The target, a PKD domain-containing protein from Agromyces, is represented by this sequence: MPENCSPLNAALCATEPTPPEDPAAPAPSVTVTLRDIASFIPAKPGNEMEPGGWAVEDLPANFVAEASAQVVSGTLLGRPADVRFTPVAFRWRHSDGGVVESGAPGETWAALGQREFTPTGTSHVYAESGEYTVTLEAVLRAEYRFGGSGWRSIAGTLAVAGDPQRVLVGEFDTVLTNGDCNANPSGPGC

The starting design is a 65-residue minibinder: MLRLRVRYRGESVDLDIAPSDDGVREVTAELPLPDDPDAYLEITVRVDFRPGDYVQRFNFEKLPR

Computed backbone of the complex, before any changes:
């Protein structure tokens, strides 16, 4: 409650307190919320796909989020402030109805030391050939500061979606041949 | 020689791969898209196919349906 809120001075009761600039002093009882930082807009996450833009029916496709901690400057409660957004979880929504959640952004098959088309913590299997979309959401926590103060936490998280990406799902067939089909067109598998 | 045949909605492309001891290699091909004759999808496959290897089936290793 404002210090001078009384029946004789009711107009002052509608005034929101301004947090102090002094980082050593405790702020008034005002708690900064995610609503208070709505004007601070975090960047959309990126999403890398392996293979690029296509997948094989019934085999895993691998997805790797591109998101990092970011600082956005703006005005918070009438004062210059910074907000730091930190990814804490990732969610891939596939138009076949699949949802993949991970606390980590994932890694390429090569970085994991895995063969292509094998499962990962962020992979997805499309059961039928066709065209699909995938949308990555980054789940962010937020911190704020005024001037050179330390970072203070804001309760809760927010989700930021990247642009939907197209996935073309086809089939693979393999054939062992006895040589180049151009040189031996009648060979096995030609 | 290994042939990988990729099919999508009636279109197909073949990637022919000689055996090699060089480890994982990238093989790239273009798959025409069925709804736009001037458009294509570039397909890159990383493969490790060595002398003496056999594919025991016509399909790439797939999860059961």
């Amino acid at each position: 409650m404002p210090e001078n809120c009384s029946p004789l001075n009711a107009a002052l009761c509608a005034t929101e307190p301004t947090p102090p600039e002094d980082p050593a002093a405790p702020a008034p009882s005002v708690t900064v919320t995610l609503r208070d930082i709505a004007s601070f807009i975090p960047a959309k996450p990126g999403n890398e796909m392996e293979p690029g833009g296509w997948a094989v029916e019934d085999l895993p496709a691998n997805f790797v989020a591109e998101a990092s901690a970011q600082v956005v400057s703006g005005t918070l409660l009438g004062r210059p402030a910074d907000v730091r957004f930190t990814p804490v979880a990732f969610r891939w929504r596939h138009s076949d109805g699949g949802v993949v959640e991970s606390g980590a952004p994932g890694e390429t098959w090569a970085a994991l030391g895995q063969r292509e088309f094998t499962p990962t913590g962020t992979s997805h299997v499309y059961a039928e050939s066709g065209e699909y979309t995938v949308t990555l959401e980054a789940v962010l926590r937020a911190e704020y500061r005024f001037g050179g103060s330390g970072w203070r936490s804001i309760a809760g998280t927010l989700a930021v979606a990247g642009d939907p990406q197209r996935v073309l799902v086809g089939e693979f067939d393999t054939v062992l041949t006895n040589g180049d089909c151009n040189a031996n067109p009648s060979g096995p598998g030609c | 020689m290994l042939r990988l045949r990729v099919r999508y909605r009636g279109e197909s492309v073949d990637l022919d791969i000689a055996p090699s001891d060089d480890g994982v290699r990238e093989v790239t091909a273009e798959l025409p898209l069925p709804d736009d004759p001037d458009a294509y999808l570039e397909i890159t496959v990383r493969v490790d196919f060595r002398p003496g290897d056999y594919v025991q089936r016509f399909n790439f290793e797939k999860l059961p349906r």

The site centres on the target strand from Arg166 to Thr177, where hydrophobic Leu168 and Phe172 lie among acidic and polar residues. Trp54 and Val56 sit nearby, and Glu116, Ser129 and Glu131 lie around the margins. All structures and binding outcomes described here are computed, and none has been tested by experiment. Every edit is made in the binder.

Round 1 changes valine 6 to methionine in the first strand, valine 45 to tyrosine in the fourth and glutamate 61 to asparagine in the fifth. The starting design has no reliable pose from which to read their contacts. The variant scores below it and is set aside. It too lacks a dependable placement, so contacts cannot explain the difference.

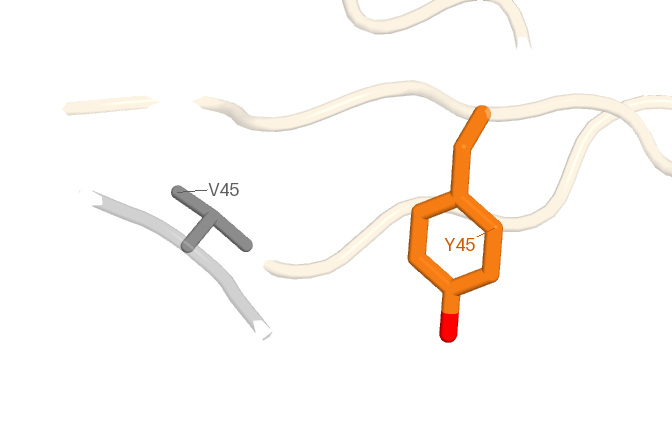
Valine 45 to tyrosine, with the old side chain gray and the new one orange; target residues, blue elsewhere, are too distant to be drawn. Throughout, dashed lines are the polar contacts of just the one model drawn; the description keeps to bonds found in a majority of the models.

Round 2 returns to the unplaced starting design and changes valine 6 to phenylalanine and, in the fifth strand, phenylalanine 60 to valine. Computed binding goes up sharply, making this the best design so far. A defined complex appears, with binder Phe6 against the target's Trp54, Gly170 and Phe172, and binder Val60 against its Leu59 and Phe172. The new ring plausibly fills the space over Gly170, which has no side chain, though either edit could contribute.

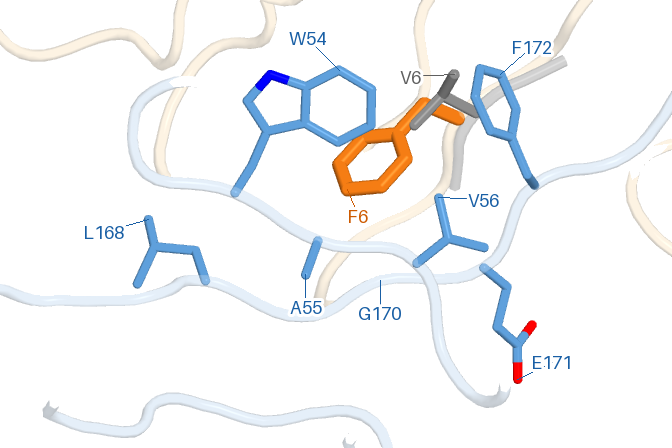
Valine 6 to phenylalanine, with target Trp54, Gly170 and Phe172.

Round 3 changes methionine 1 to histidine and phenylalanine 6 to methionine. The former hydrogen-bonds through its backbone to target Thr177, while the latter covers the patch around target Gly170. By the model, the variant is far less likely to bind. Its pose is uncertain, perhaps because a flexible chain replaces a flat ring poorly, although the histidine may share the blame.

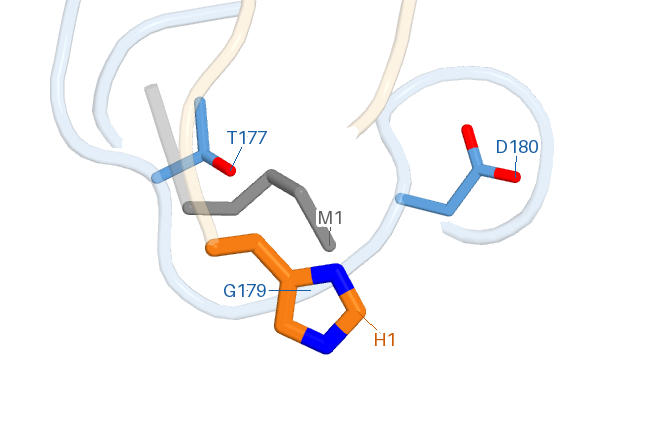
Methionine 1 to histidine, near target Thr177, Gly179 and Asp180.

In round 4, the edits are isoleucine 43 to tryptophan and valine 60 to methionine. The isoleucine, in the fourth strand, touches target Trp54, and the valine touches target Leu59 and Phe172. Computed binding goes down. In a shifted pose, the tryptophan meets the target's Trp54 and Phe172, and the methionine its Trp54, Leu168 and Val169. Binder Phe58 gains packing, but binder Phe6 and Leu41 both leave target Trp54, suggesting that the added bulk displaces useful contacts.

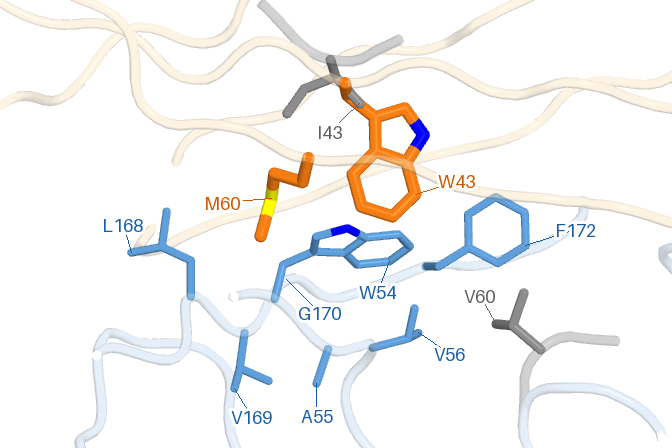
Isoleucine 43 to tryptophan and valine 60 to methionine, with target Trp54, Leu168 and Phe172.

Round 5 changes arginine 7 to glycine and arginine 46 to tyrosine. Binder Arg7 pairs with the backbone of target Glu171 and forms salt bridges to it and to Asp173; binder Arg46 contacts target Glu116. The variant scores far below the best design so far and cannot be placed reliably. Removing positive charge probably suits this acidic surface badly, and glycine may also loosen the strand.

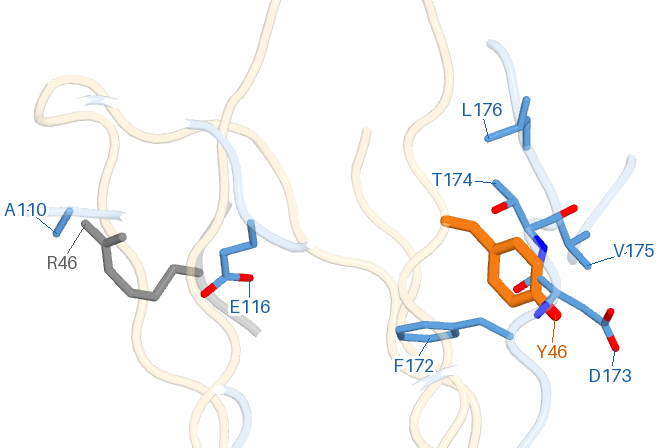
Arginine 46 to tyrosine, with target Glu116, Phe172 and Asp173.

Round 6 makes one edit, leucine 41 to tryptophan, where the fourth strand rests on target Trp54 and Leu168. Computed binding falls steeply, and no clear pose remains. The large indole ring may not fit the space that leucine occupies.

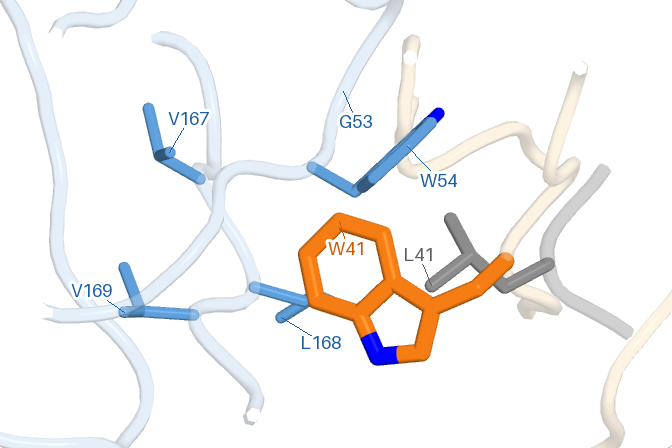
Leucine 41 to tryptophan, beside target Trp54 and Leu168.

Round 7 changes leucine 4 to valine, at a first-strand position touching target Phe172 and Thr174. The variant scores far above the best design so far and takes its place. The valine keeps only the Phe172 contact, and the pose shifts. Binder Leu2 now reaches target Thr174, while binder Tyr8 and Arg9 gain hydrogen bonds to target Glu131 and Ser129, respectively. Some packing on target Trp54 and Leu168 is lost. A shorter side chain seems to let the strand settle better at both ends.

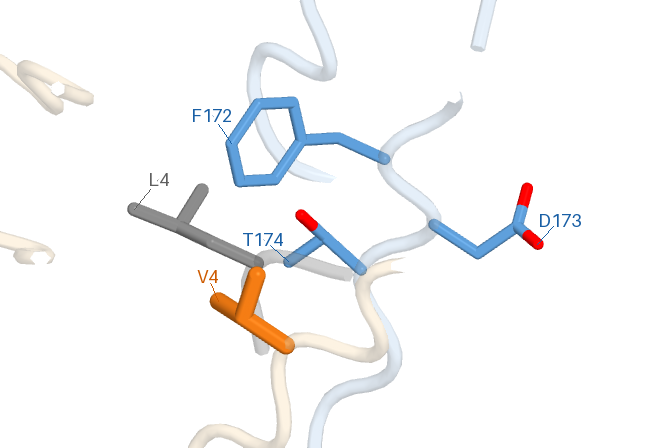
Leucine 4 to valine, with target Phe172, Asp173 and Thr174.

Round 8 combines methionine 1 to serine, arginine 3 to lysine and leucine 41 to aspartate. The first two pair with the target backbone at Thr177 and Val175, and the leucine lies against target Leu168. The model finds binding much less likely and offers no firm pose. A carboxylate beside a hydrophobic residue is a plausible cause, but its effect is not isolated.

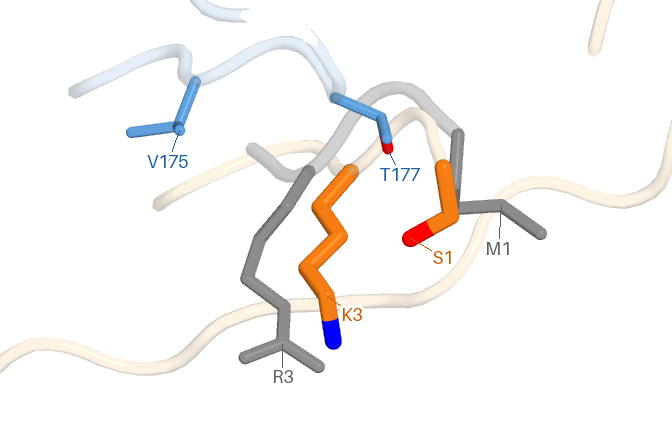
Methionine 1 to serine and arginine 3 to lysine, with target Val175 and Thr177.

Round 9 combines valine 4 to asparagine, arginine 9 to proline and valine 60 to tryptophan. On the target, the first touches Phe172, the second Ser129 and Gly130, and the third Trp54, Leu168 and Phe172. Computed binding goes up, and all three edits are carried forward. Binder Asn4 hydrogen-bonds to target Thr174, and the proline keeps the loop's packing without its hydrogen bond. Binder Trp60 spreads over target Trp54, Val56, Leu168, Gly170 and Phe172, also bonding to the Leu168 backbone. Elsewhere, binder Gln56 gains a hydrogen bond to target Thr174, while binder Arg7 loses its salt bridge to target Glu171. Broader packing and new polar bonds may both help.

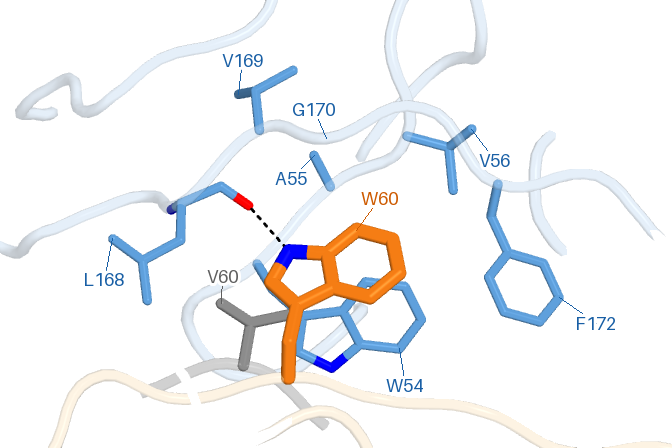
Valine 60 to tryptophan, among target Trp54, Val56, Leu168 and Phe172.

Round 10 changes tyrosine 8 to phenylalanine and aspartate 21 to serine. The tyrosine lies on target Gly130 and Val169 and bonds to the Glu131 backbone, whereas the aspartate sits in a loop with no lasting target contact. The result scores far below the best design so far, with its placement in doubt. Loss of the tyrosine hydroxyl is the likelier cause, though the loop edit could affect the fold.

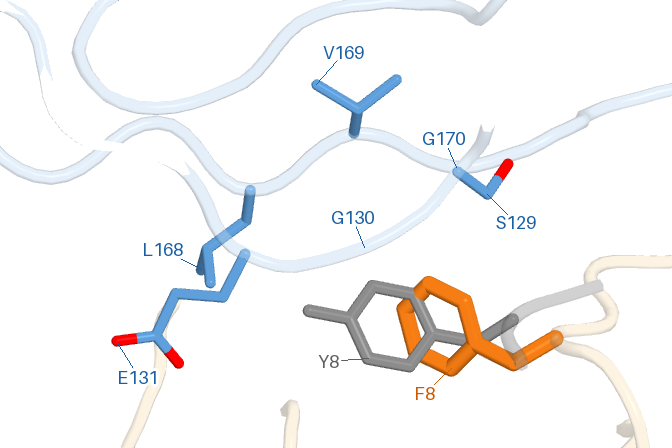
Tyrosine 8 to phenylalanine, with target Gly130, Glu131 and Val169.

In round 11, the edits are phenylalanine 6 to tyrosine, phenylalanine 58 to tryptophan and asparagine 59 to histidine. Together, the old residues cover target Trp54, Val56, Gly170 and Phe172. Computed binding drops heavily, and the complex is no longer well defined. All three replacements are larger and may crowd this patch.

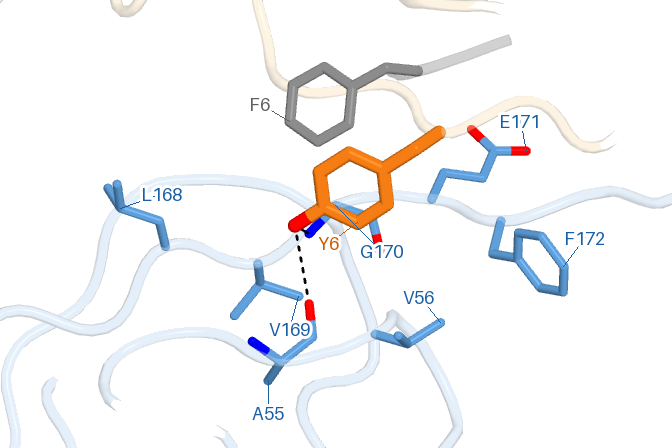
Phenylalanine 6 to tyrosine, with target Val56, Gly170 and Phe172.

Round 12 changes tyrosine 8 to glutamate and glutamine 56 to leucine, residues that hydrogen-bond to target Glu131 and Thr174, respectively. By the model, this variant is far less likely to bind, and it has no trustworthy pose. Both bonds are probably lost, and the new glutamate may be repelled by target Glu131.

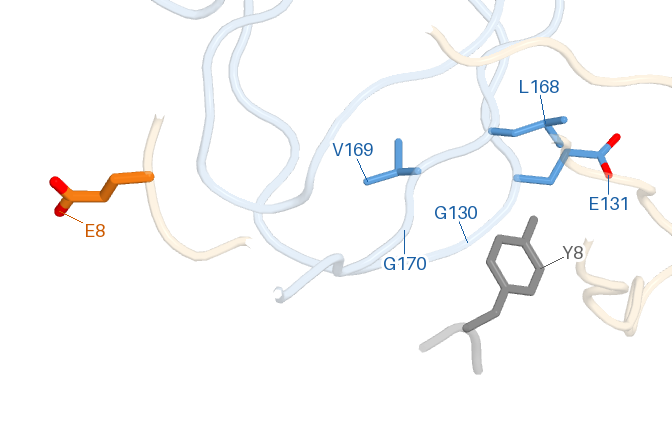
Tyrosine 8 to glutamate, near target Gly130, Glu131 and Val169.

Round 13 pairs arginine 3 to lysine with aspartate 21 to glycine. The arginine bonds through its backbone to target Val175, and the aspartate has no persistent partner on the target. Computed binding goes far down, leaving the pose unresolved. The contacts do not explain this, since lysine retains both the charge and the backbone groups.

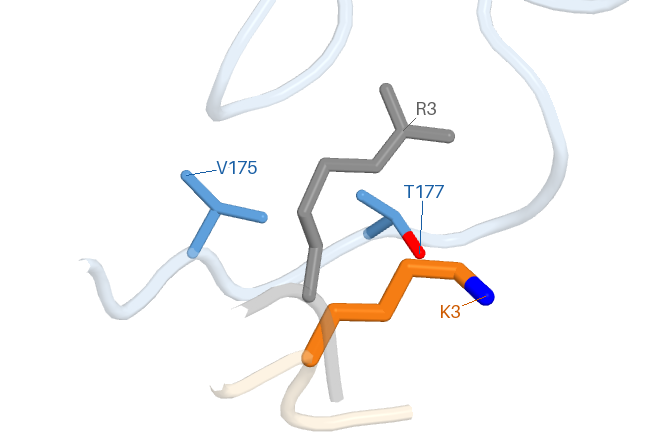
Arginine 3 to lysine, beside target Val175 and Thr177.

Round 14 changes arginine 5 to lysine and tryptophan 60 to tyrosine. The arginine pairs with the backbone of target Asp173, and the tryptophan spans the patch between target Trp54 and Phe172. The variant scores far below the best design so far and lacks a credible pose. Tyrosine may fail to reproduce the indole's packing and hydrogen bond, although a cost from the lysine cannot be excluded.

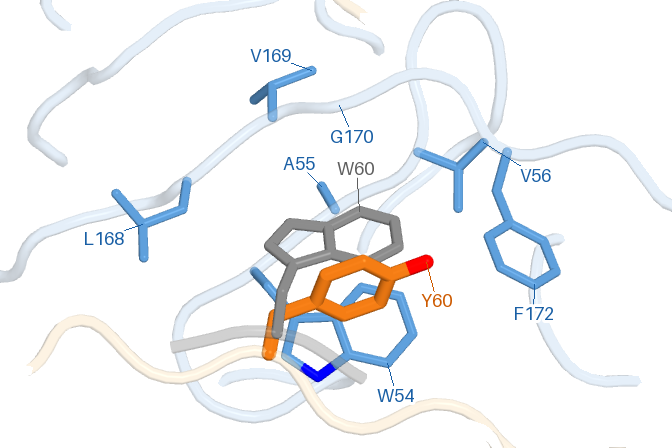
Tryptophan 60 to tyrosine, with target Trp54, Leu168 and Phe172.

Round 15 combines proline 19 to leucine, glutamine 56 to glutamate and asparagine 59 to glycine. The proline is a loop residue without regular target contact, the glutamine bonds to target Thr174, and the asparagine touches target Trp54. Binding becomes much less likely in the model, which cannot place the binder firmly. Extra negative charge near an acidic surface, or a more flexible backbone, could be responsible.

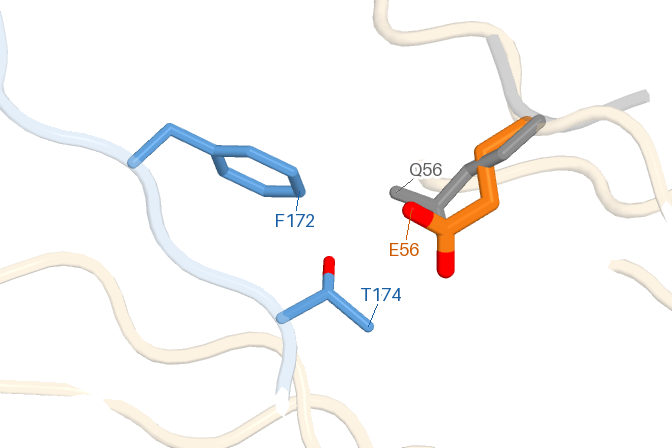
Glutamine 56 to glutamate, with target Phe172 and Thr174.

Round 16 changes methionine 1 to valine and lysine 62 to tyrosine. The methionine pairs with target Thr177. The lysine forms a salt bridge with target Glu131 and lies against the target's Leu168 and like-charged Arg166. Computed binding falls sharply, with no dependable pose. Losing the salt bridge may outweigh any relief of repulsion, though the valine could also matter.

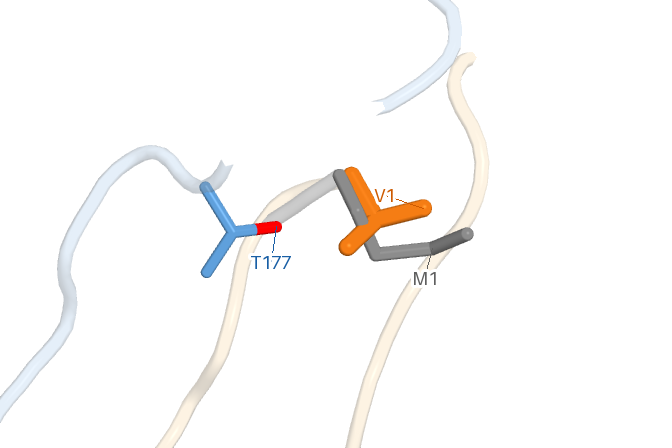
Methionine 1 to valine, beside target Thr177.

Round 17 joins phenylalanine 58 to glycine with lysine 62 to tyrosine. The ring rests on target Trp54, Val56 and Phe172, and the lysine pairs with target Glu131. This variant scores far below the best design so far, and its position is uncertain. Glycine presumably leaves a hydrophobic gap, but the lysine edit, shared with the previous round, might be enough by itself.

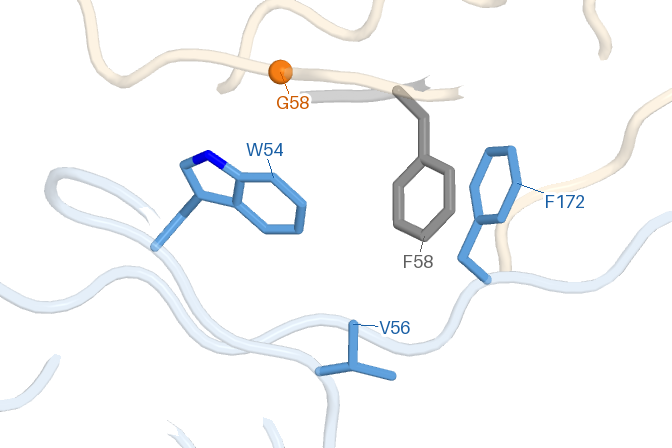
Phenylalanine 58 to glycine, with target Trp54, Val56 and Phe172.

Round 18 makes one edit, tryptophan 60 to leucine, where the indole covers the hydrophobic patch and bonds to the backbone of target Leu168. Computed binding goes down steeply, and no reliable pose survives. Leucine offers neither the broad ring nor its hydrogen-bond donor, which probably explains the loss. Valine is tolerated here in earlier designs, however, so the need for tryptophan may depend on the accompanying residues.

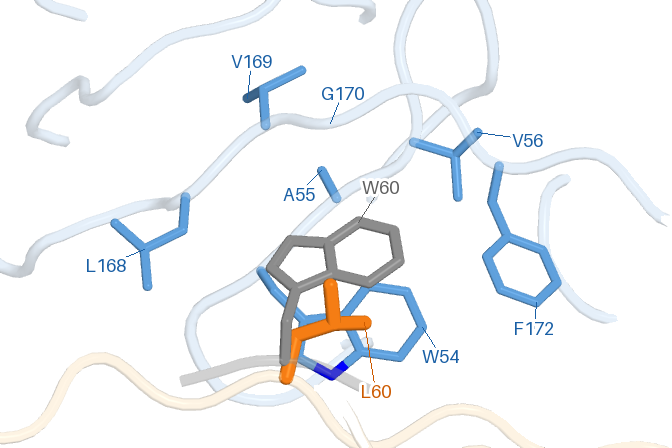
Tryptophan 60 to leucine, among target Trp54, Val56, Leu168 and Phe172.

The best design overall is that of round 9: MLRNRFRYPGESVDLDIAPSDDGVREVTAELPLPDDPDAYLEITVRVDFRPGDYVQRFNWEKLPR

It differs from the start by leucine 4 to asparagine, valine 6 to phenylalanine, arginine 9 to proline and phenylalanine 60 to tryptophan. The model places it with confidence and finds it far more likely to bind than the starting design.

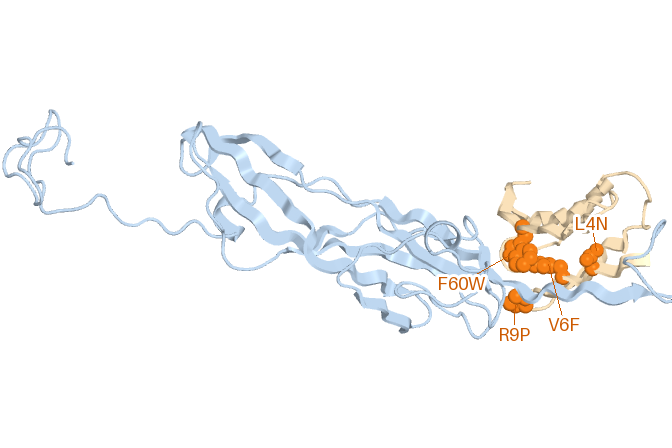
The final complex, with the target pale blue, the binder pale orange and the side chains that differ from the start as orange spheres.

The predictions favor a binder that extends the target's sheet, pairing the backbone of binder positions 1, 3, 5 and 7 with target Thr177, Val175, Asp173 and Glu171. Beside this pairing, they favor binder Phe6, Phe58 and Trp60 as an aromatic cover for the hydrophobic patch around target Trp54, Gly170 and Phe172. Single edits give the firmest evidence: a side chain smaller than leucine at position 4, leucine over tryptophan at 41, and tryptophan over leucine at 60.

Around that core, the favored binder offers hydrogen bonds from Asn4 and Gln56 to target Thr174 and from Tyr8 to the backbone of target Glu131. Its Arg7, Arg57 and Lys62 meet target Asp173, Glu116 and Glu131 with opposite charge. On the weaker evidence of combined edits, the predictions argue against adding acidic residues at the interface, putting glycine in the contacting strands, enlarging the rings at positions 6 and 58, or removing the tyrosine hydroxyl and the positive charges at the rim.